Shaping a nanobody against a bacterial DUF5615 protein

The target is a bacterial DUF5615 domain-containing protein. Its binding site is mostly loop: two stretches of chain where arginines sit among prolines and other nonpolar residues.

The target sequence is: MKLKLDENLSRHLKSILLRLGHDTETVAEEGLLSRPDIEIGLAAKSAGRVLLTLDLEFGDLRRFPPGSHPGIVLFRPRSFGPLRVNDFVEQFVRETNLEELARCLTIVEPSRVRIRRPPIDQEAEQWKDIPM

The binder is a nanobody of 119 residues, which starts as: QVQLVESGGGLVQAGGSLRLSCTASGRTFSIDVMAWFRQAPGKEREFLATVDWSDGGTYYMDSVKGRFTISRDKGKNTVYLQMDSLKPEDTAVYYCTALLDDPYGESYWGQGTQVTVSS

In silico complex, binder last:
Amino acid sequence: MKLKLDENLSRHLKSILLRLGHDTETVAEEGLLSRPDIEIGLAAKSAGRVLLTLDLEFGDLRRFPPGSHPGIVLFRPRSFGPLRVNDFVEQFVRETNLEELARCLTIVEPSRVRIRRPPIDQEAEQWKDIPM
Amino acid sequence: QVQLVESGGGLVQAGGSLRLSCTASGRTFSIDVMAWFRQAPGKEREFLATVDWSDGGTYYMDSVKGRFTISRDKGKNTVYLQMDSLKPEDTAVYYCTALLDDPYGESYWGQGTQVTVSS
């Protein structure tokens, strides 16, 4: 799948993702370093890329609701040092089918993954008439 | 599961106003955010605005900022979109969404309501 890596993620992660078969670009390669989050989000959207990021502002459901973007994966590794953060992120991308996170807002924490999914069409009138 | 019903669409002349409503109903659910999108013929659905259900905080895309106002009534499980200074390019089917605060993170489209702005 097509991915974009935010500036806070390591160059080693790009190599891992390329070896896993993902078309991966970085914010740095596009000259977007230190740009506002909205510009980074627009660049990823324009390119049809799922954004992988450590920047907490991308978790704002008001600005980035599922269905408005190609997908955002936000890593929240708590108070890890740099090497442990890299291990945390690398383990997740090796163990997870990232194709399933397309169009979602996904928050990855050490003990859980929270997924907010894009809207789906509702089933017809059966829901009105059938008690659970 | 949650059912969303939009209303308030119609035909209006340029410069006019409309107020859209969308009511969420169903068995036991909790709303995280509600949002409005629109889809003009031949185009992708375009995100317009959101409201946070708990605190009422809002966000608007630049294309509608200053002309459209999103609000909610928690007691009626209803989100509104007040649309002022309407232009022919606002012609579209308008959809509400509700993102549920549940373990599955599911969200749903409403059926949509047509807004047509004539010049």
């Amino acid at each position: 799948m097509k991915l974009k890596l935010d500036e806070n993620l390591s160059r080693h992660l790009k190599s891992i993702l390329l070896r896993l078969g993902h078309d991966t670009e970085t914010v740095a390669e596009e000259g977007l370093l230190s740009r506002p989050d909205i510009e980074i989000g627009l660049a990823a959207k324009s390119a049809g890329r799922v954004l992988l990021t450590l920047d907490l502002e991308f978790g704002d459901l008001r600005r980035f609701p599922p269905g408005s973007h190609p997908g955002i994966v936000l890593f929240r590794p708590r108070s890890f040092g740099p090497l442990r953060v890299n291990d945390f992120v690398e383990q997740f991308v090796r163990e997870t089918n990232l194709e399933e996170l397309a169009r979602c807002l996904t928050i990855v924490e050490p003990s859980r993954v929270r997924i907010r999914r894009p809207p789906i069409d509702q089933e017809a009138e059966q829901w009105k008439d059938i008690p659970m | 599961q949650v059912q969303l019903v939009e209303s308030g669409g119609g035909l209006v002349q340029a410069g006019g106003s409309l107020r859209l409503s969308c009511t969420a109903s169903g068995r036991t659910f909790s709303i995280d955010v509600m949002a409005w999108f629109r889809q003009a013929p031949g185009k992708e659905r375009e995100f317009l605005a959101t409201v946070d259900w708990s605190d009422g905080g809002t966000y608007y895309m630049d294309s509608v900022k200053g002309r459209f106002t999103i609000s909610r009534d928690k007691g009626k499980n209803t989100v509104y979109l007040q649309m002022d200074s309407l232009k022919p390019e606002d012609t579209a089917v308008y959809y509400c969404t509700a993102l549920l605060d549940d373990p599955y993170g599911e969200s749903y489209w409403g059926q949509g309501t047509q807004v047509t702005v004539s010049s």

Numbering runs sequentially along each chain and follows no antibody scheme. Every structure and outcome here is computed, and none has been measured.

In the starting model, the binder's CDR2 loop lies against target R62 and R63, while its framework residues F37 and F47 cover target P65, G67 and S68. CDR1 reaches target L61 and R116, and CDR3 runs along the target from R116 to Q122. Each round edits the working design, meaning the best design so far, and only improvements are carried forward.

Round 1 makes two CDR3 edits, G105->L and S107->M, and predicted affinity falls sharply. Binder G105 has no steady contact beforehand, but S107 rests on target P119 and shares a backbone hydrogen bond with target I120. The variant cannot be placed reliably on the target. Added bulk may be the trouble, though this pair does not show at which position.

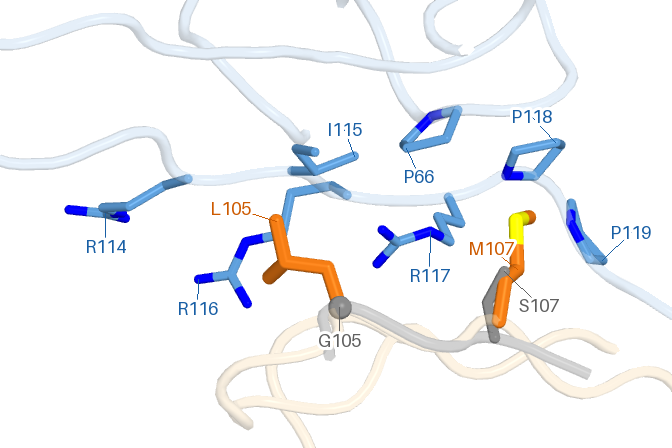
G105->L and S107->M are overlaid on the earlier pose near target P66 and R114 to P119, with old side chains in gray, new ones in orange and target residues in blue. The close-ups each come from a single predicted structure, whose polar contacts are dashed; some don't hold up in repeat predictions, and the text doesn't count them.

Round 2 tries D101->Q in CDR3, which is predicted to be harmless. The aspartate forms a salt bridge with target R116, whereas the neutral glutamine only grazes it. That bridge seems dispensable here, but with no gain, the working design keeps D101.

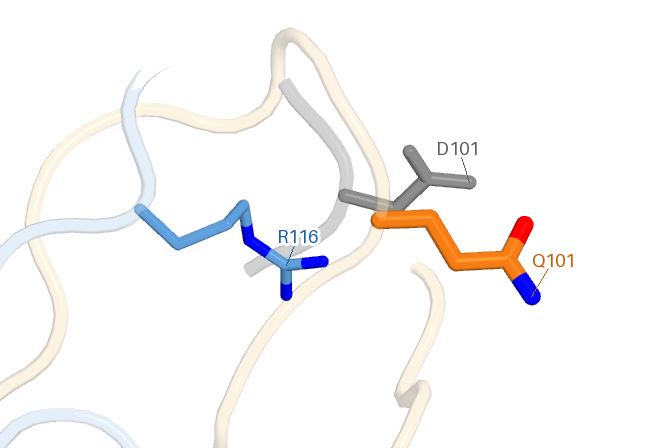
D101->Q is shown beside target R116.

In round 3, the CDR3 edits L99->D and E106->Y are predicted to destabilize the complex severely. Binder L99 sits against target L61 and P66, while E106 has no regular partner. The variant yields no dependable binding position. Burying a charge on that nonpolar patch is plausibly costly, although the tyrosine could also contribute.

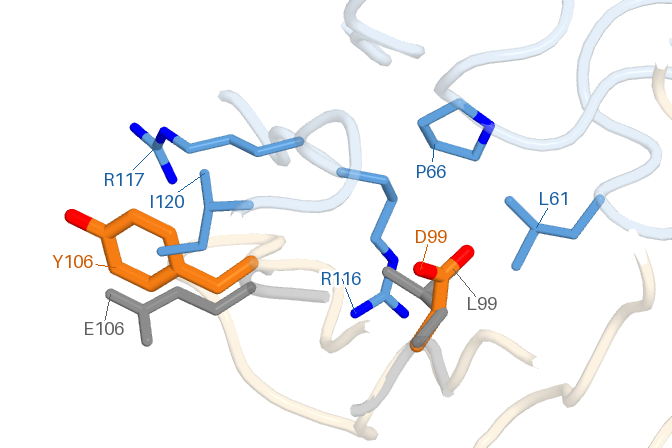
L99->D and E106->Y are laid onto the earlier pose, with target L61, P66, R116, R117 and I120.

Round 4 brings T58->Q to CDR2, and predicted affinity holds steady. Both side chains merely brush target R62, so there appears to be little at stake. The edit is dropped.

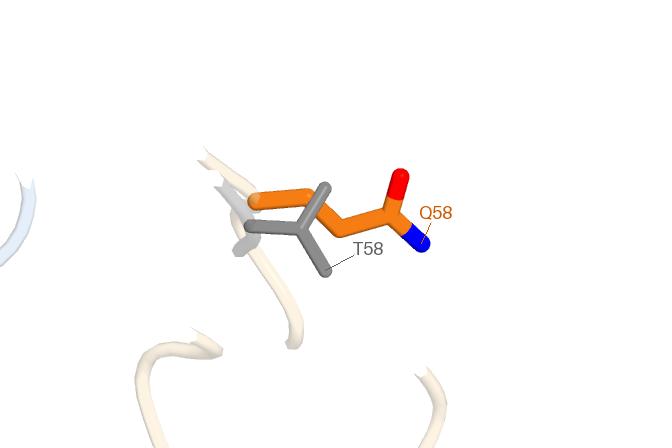
T58->Q is shown with no target residue close enough to draw.

Round 5 tests F29->D in CDR1, and the edit is predicted to boost binding. Neither residue keeps a steady contact with the target, so the contacts do not explain the gain. Extra negative charge might suit an arginine-rich site from a distance, but that is a guess. D29 joins the working design.

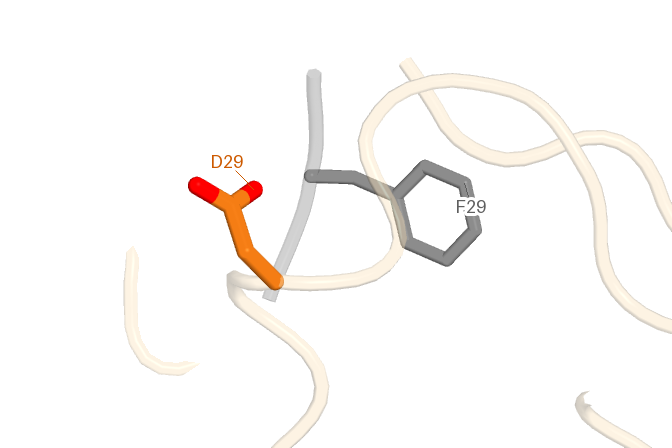
F29->D is shown with the old binder laid onto the new pose and no target residue within drawing range.

Round 6 makes the CDR3 edit S107->I, which is predicted to be very harmful. The serine fits against target P119 while its backbone pairs with target I120, and with isoleucine no trustworthy arrangement emerges. A larger, branched side chain probably keeps the two backbones from approaching closely.

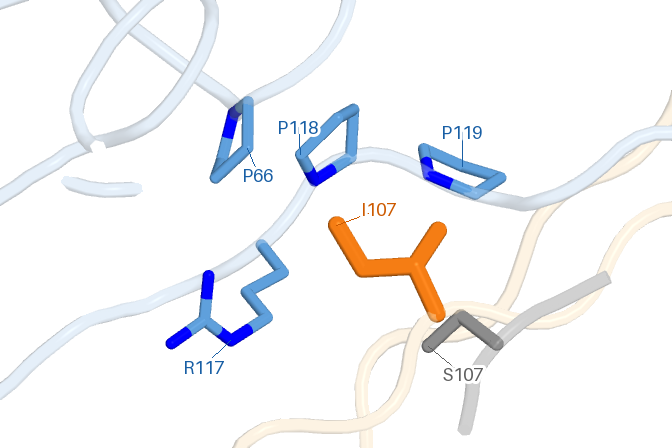
S107->I is overlaid on the earlier pose among target P66, R117, P118 and P119.

With T50->S and Y59->L, both in CDR2, round 7 sees predicted affinity fall steeply. Binder T50 hydrogen bonds to the backbone of target R62 and touches both R62 and P65, while binder Y59 lies along target R62 and R63. The variant's placement is too uncertain to read. Losing the methyl group, the flat ring or both may loosen this side of the interface.

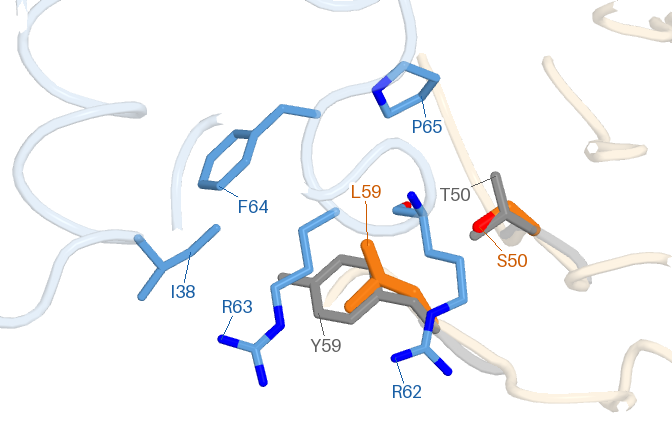
T50->S and Y59->L are set on the earlier pose beside target I38 and R62 to P65.

Round 8 combines L99->I and S107->R in CDR3, and the pair is predicted to diminish binding greatly. In the working design, L99 touches target L61, P65 and P119, and S107 lies against target P119 and I120. No convincing complex forms in the model. Crowding at 107 would fit round 6, though the altered branching at 99 may matter too.

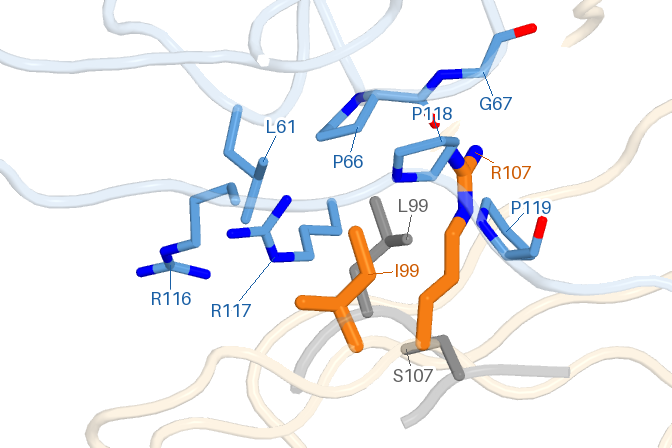
L99->I and S107->R appear on the earlier pose with target L61, P66, G67 and R116 to P119.

Round 9 pairs V33->I in CDR1 with Y108->S in CDR3, and is predicted to destabilize the complex badly. The isoleucine keeps the valine's contact with target L61 and adds R62. The serine still reaches target I120 and Q122, as the tyrosine does. Elsewhere, binder L99 gains target P66 and binder D32 loses target L61. Serine covers much less surface than an aromatic ring, which may explain the loss, but neither edit is tested alone.

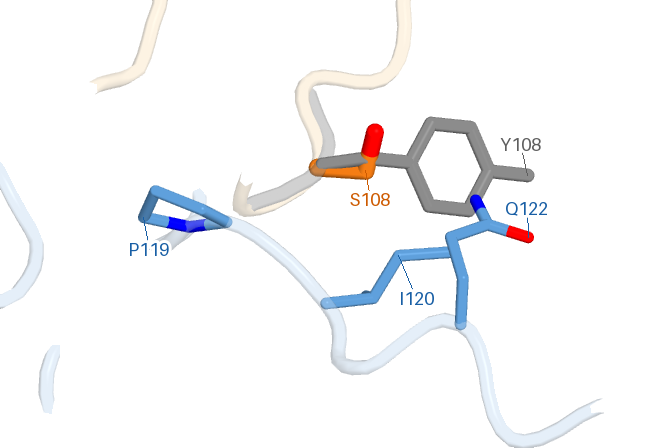
Y108->S is shown with target P119, I120 and Q122.

In round 10, D32->H in CDR1 and T97->V in CDR3 leave predicted affinity about where it is. Histidine stays against target L61 but lacks the aspartate's salt bridge to target R116, and valine touches target P119 as threonine does. Binder D101 trades its own bridge to R116 for a backbone hydrogen bond, and binder V33 and L99 slip off L61. Charge pairing with R116 again looks optional. Neither edit is kept.

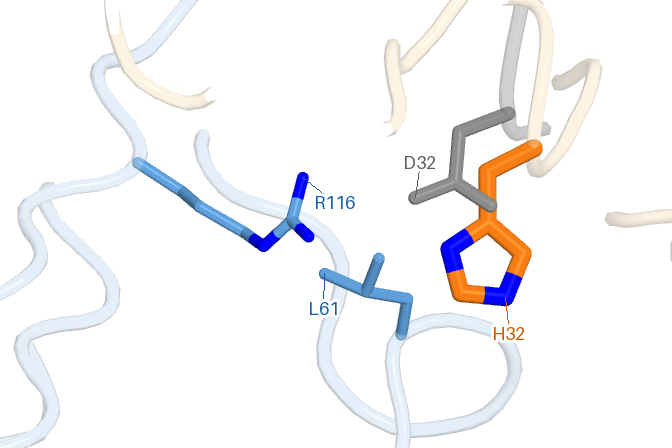
D32->H is shown next to target L61 and R116.

Round 11 introduces Y59->F in CDR2 and Y108->W in CDR3, which together are predicted to be harmless. Phenylalanine preserves the contacts with target R62 and R63, suggesting that the hydroxyl adds little. Tryptophan holds target I120 and Q122 and extends to I130, while binder L99 exchanges target L61 for P66. The extra reach brings no net benefit, so both tyrosines stay.

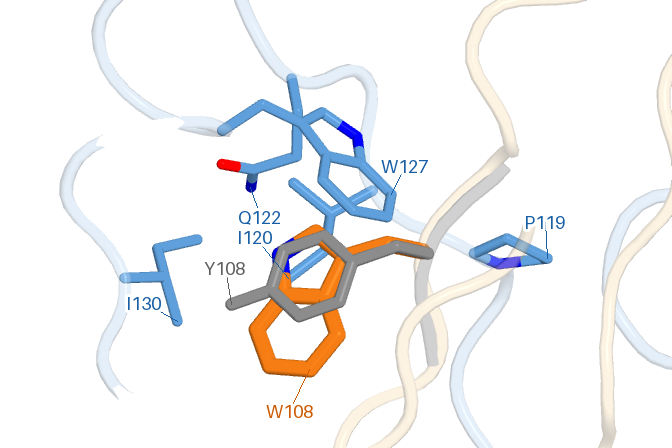
Y108->W is shown among target P119, I120, Q122, W127 and I130.

Round 12 puts G57->E and Y59->Q into CDR2, and predicted affinity falls a long way. Position 57 only skims target R62 before and after. Glutamine still meets target R62 and R63, though binder D32 loses target L61. A flexible polar chain may support those arginines less well than a flat ring does, but giving up the glycine's backbone freedom could also hurt.

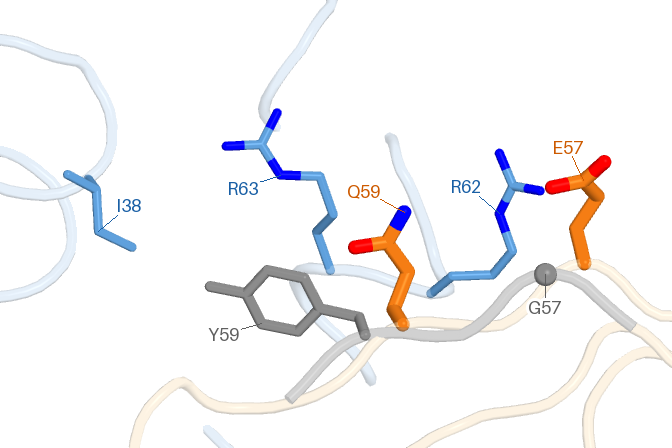
G57->E and Y59->Q are shown with target I38, R62 and R63.

The round 13 edits, E106->V and S107->W in CDR3, are predicted to be highly harmful. In the working design E106 now leans on target I120, next to where S107 meets target P119. The variant has no reliable fit. Tryptophan is probably too large for the serine's space, although the valine's share is unknown.

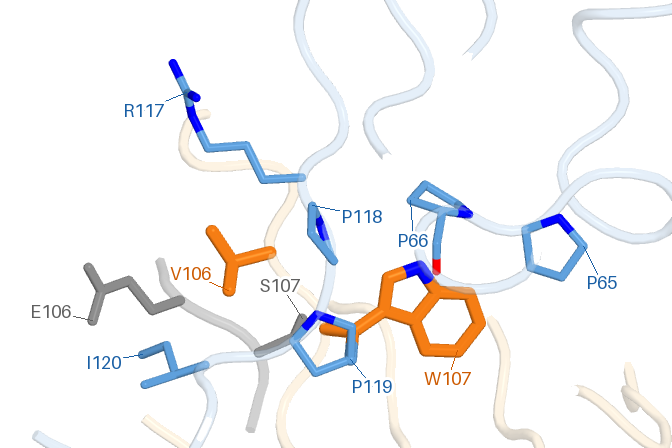
E106->V and S107->W are shown near target P65, P66 and R117 to I120.

Round 14 tries D32->N in CDR1 with D101->E in CDR3, and predicted binding hardly changes. Both aspartates' salt bridges to target R116 disappear: asparagine just brushes target L61, and the glutamate residue makes a backbone hydrogen bond to R116. Binder V33 and L99 leave L61, and L99 picks up target P66. The result echoes round 10, and the working design stands.

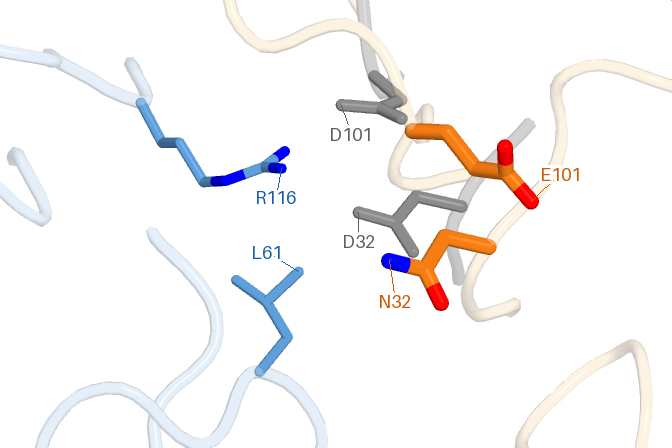
D32->N and D101->E are shown beside target L61 and R116.

Round 15 tests S107->M by itself, and it is predicted to diminish binding drastically. The serine's close fit against target P119 and I120 gives way to a complex that cannot be modelled with confidence. This edit is enough to account for round 1, and it suggests that even a flexible, unbranched side chain is too much here.

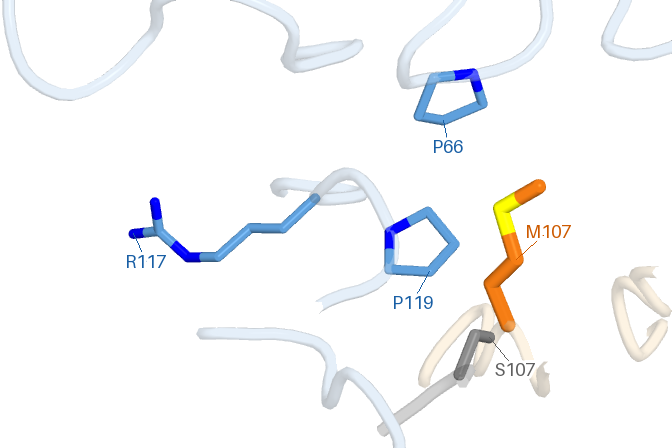
S107->M is shown with target P66, R117 and P119.

Round 16 joins V33->I in CDR1 to L99->A in CDR3, and the pair is predicted to stabilize the complex. Isoleucine keeps target L61 and adds P65. Alanine gives up the leucine's contacts with target L61, P65 and P119 and sits on P66. Binder Y104, G105 and S107 all gain hydrogen bonds with target R117, each involving backbone atoms, while binder D32 loses L61 and T97 loses P119.

Perhaps the smaller residue at 99 lets CDR3 settle against the target as isoleucine fills in beside it, though neither edit can be credited alone. Both enter the working design. Since I33 is acceptable here, Y108->S becomes the likelier culprit in round 9.

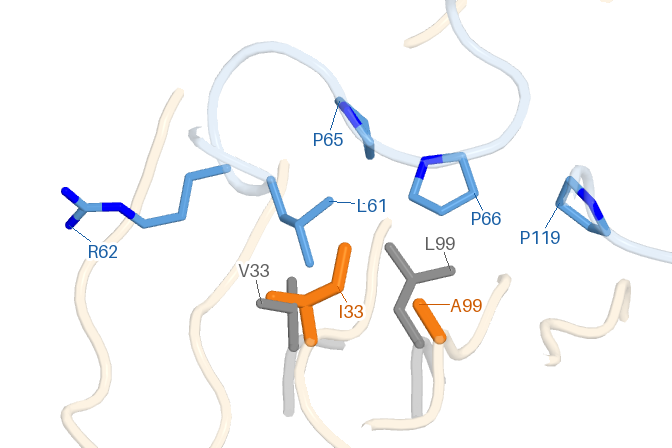
V33->I and L99->A are shown with target L61, R62, P65, P66 and P119.

Round 17 makes I33->F in CDR1 and Y59->G in CDR2, and predicted affinity falls heavily. Beforehand, I33 nestles against target L61 and P65, and Y59 covers target R62 and R63. Afterward there is no credible placement to inspect. Phenylalanine may overfill one spot, glycine may leave the other bare, or both.

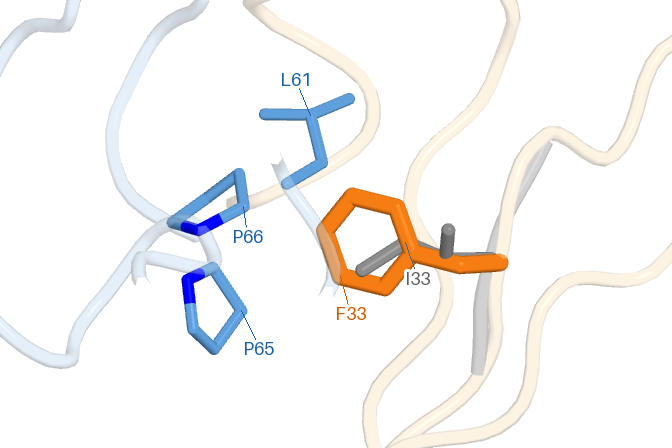
I33->F is laid onto the earlier pose beside target L61, P65 and P66.

The best design overall comes from round 16 and carries F29->D, V33->I and L99->A. It is predicted to bind far better than the start, with moderate confidence in its modelled interface.

Its sequence is: QVQLVESGGGLVQAGGSLRLSCTASGRTDSIDIMAWFRQAPGKEREFLATVDWSDGGTYYMDSVKGRFTISRDKGKNTVYLQMDSLKPEDTAVYYCTAALDDPYGESYWGQGTQVTVSS

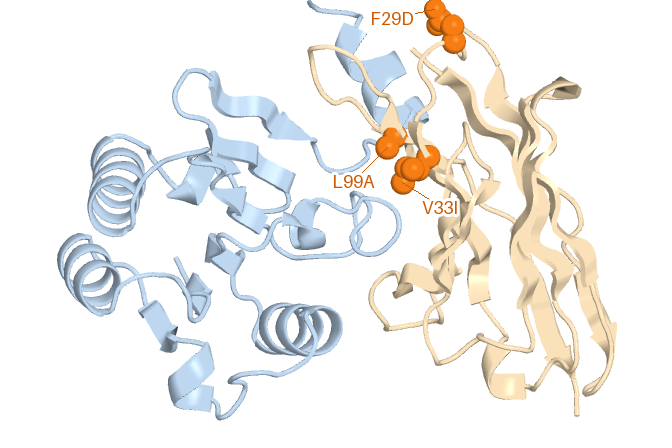
The whole final complex is shown with the target in pale blue, the binder in pale orange and the side chains that differ from the start as orange spheres.

The predictions favor a binder whose CDR3 lies close along target R116 to I120, held by backbone hydrogen bonds from binder L100, Y104, G105, S107 and the neighboring W109. They favor a small serine at binder position 107, and isoleucine at 33 together with alanine at 99 over target L61, P65 and P66. Aromatic rings appear preferred at binder 59, against target R62 and R63, and at 108, against target I120, although that evidence comes from paired edits. Binder F37 and F47 on the target's P65 to S68 loop, T50 on target R62 and R45 paired with target D121 also support the modelled interface, but none is tested alone.

Aspartate at binder 29 is predicted to help without a steady contact, while the salt bridges to target R116 seem replaceable. The clearest thing to avoid is bulk at 107. More tentatively, the predictions also argue against a charge at 99 and against removing the rings at 59 and 108.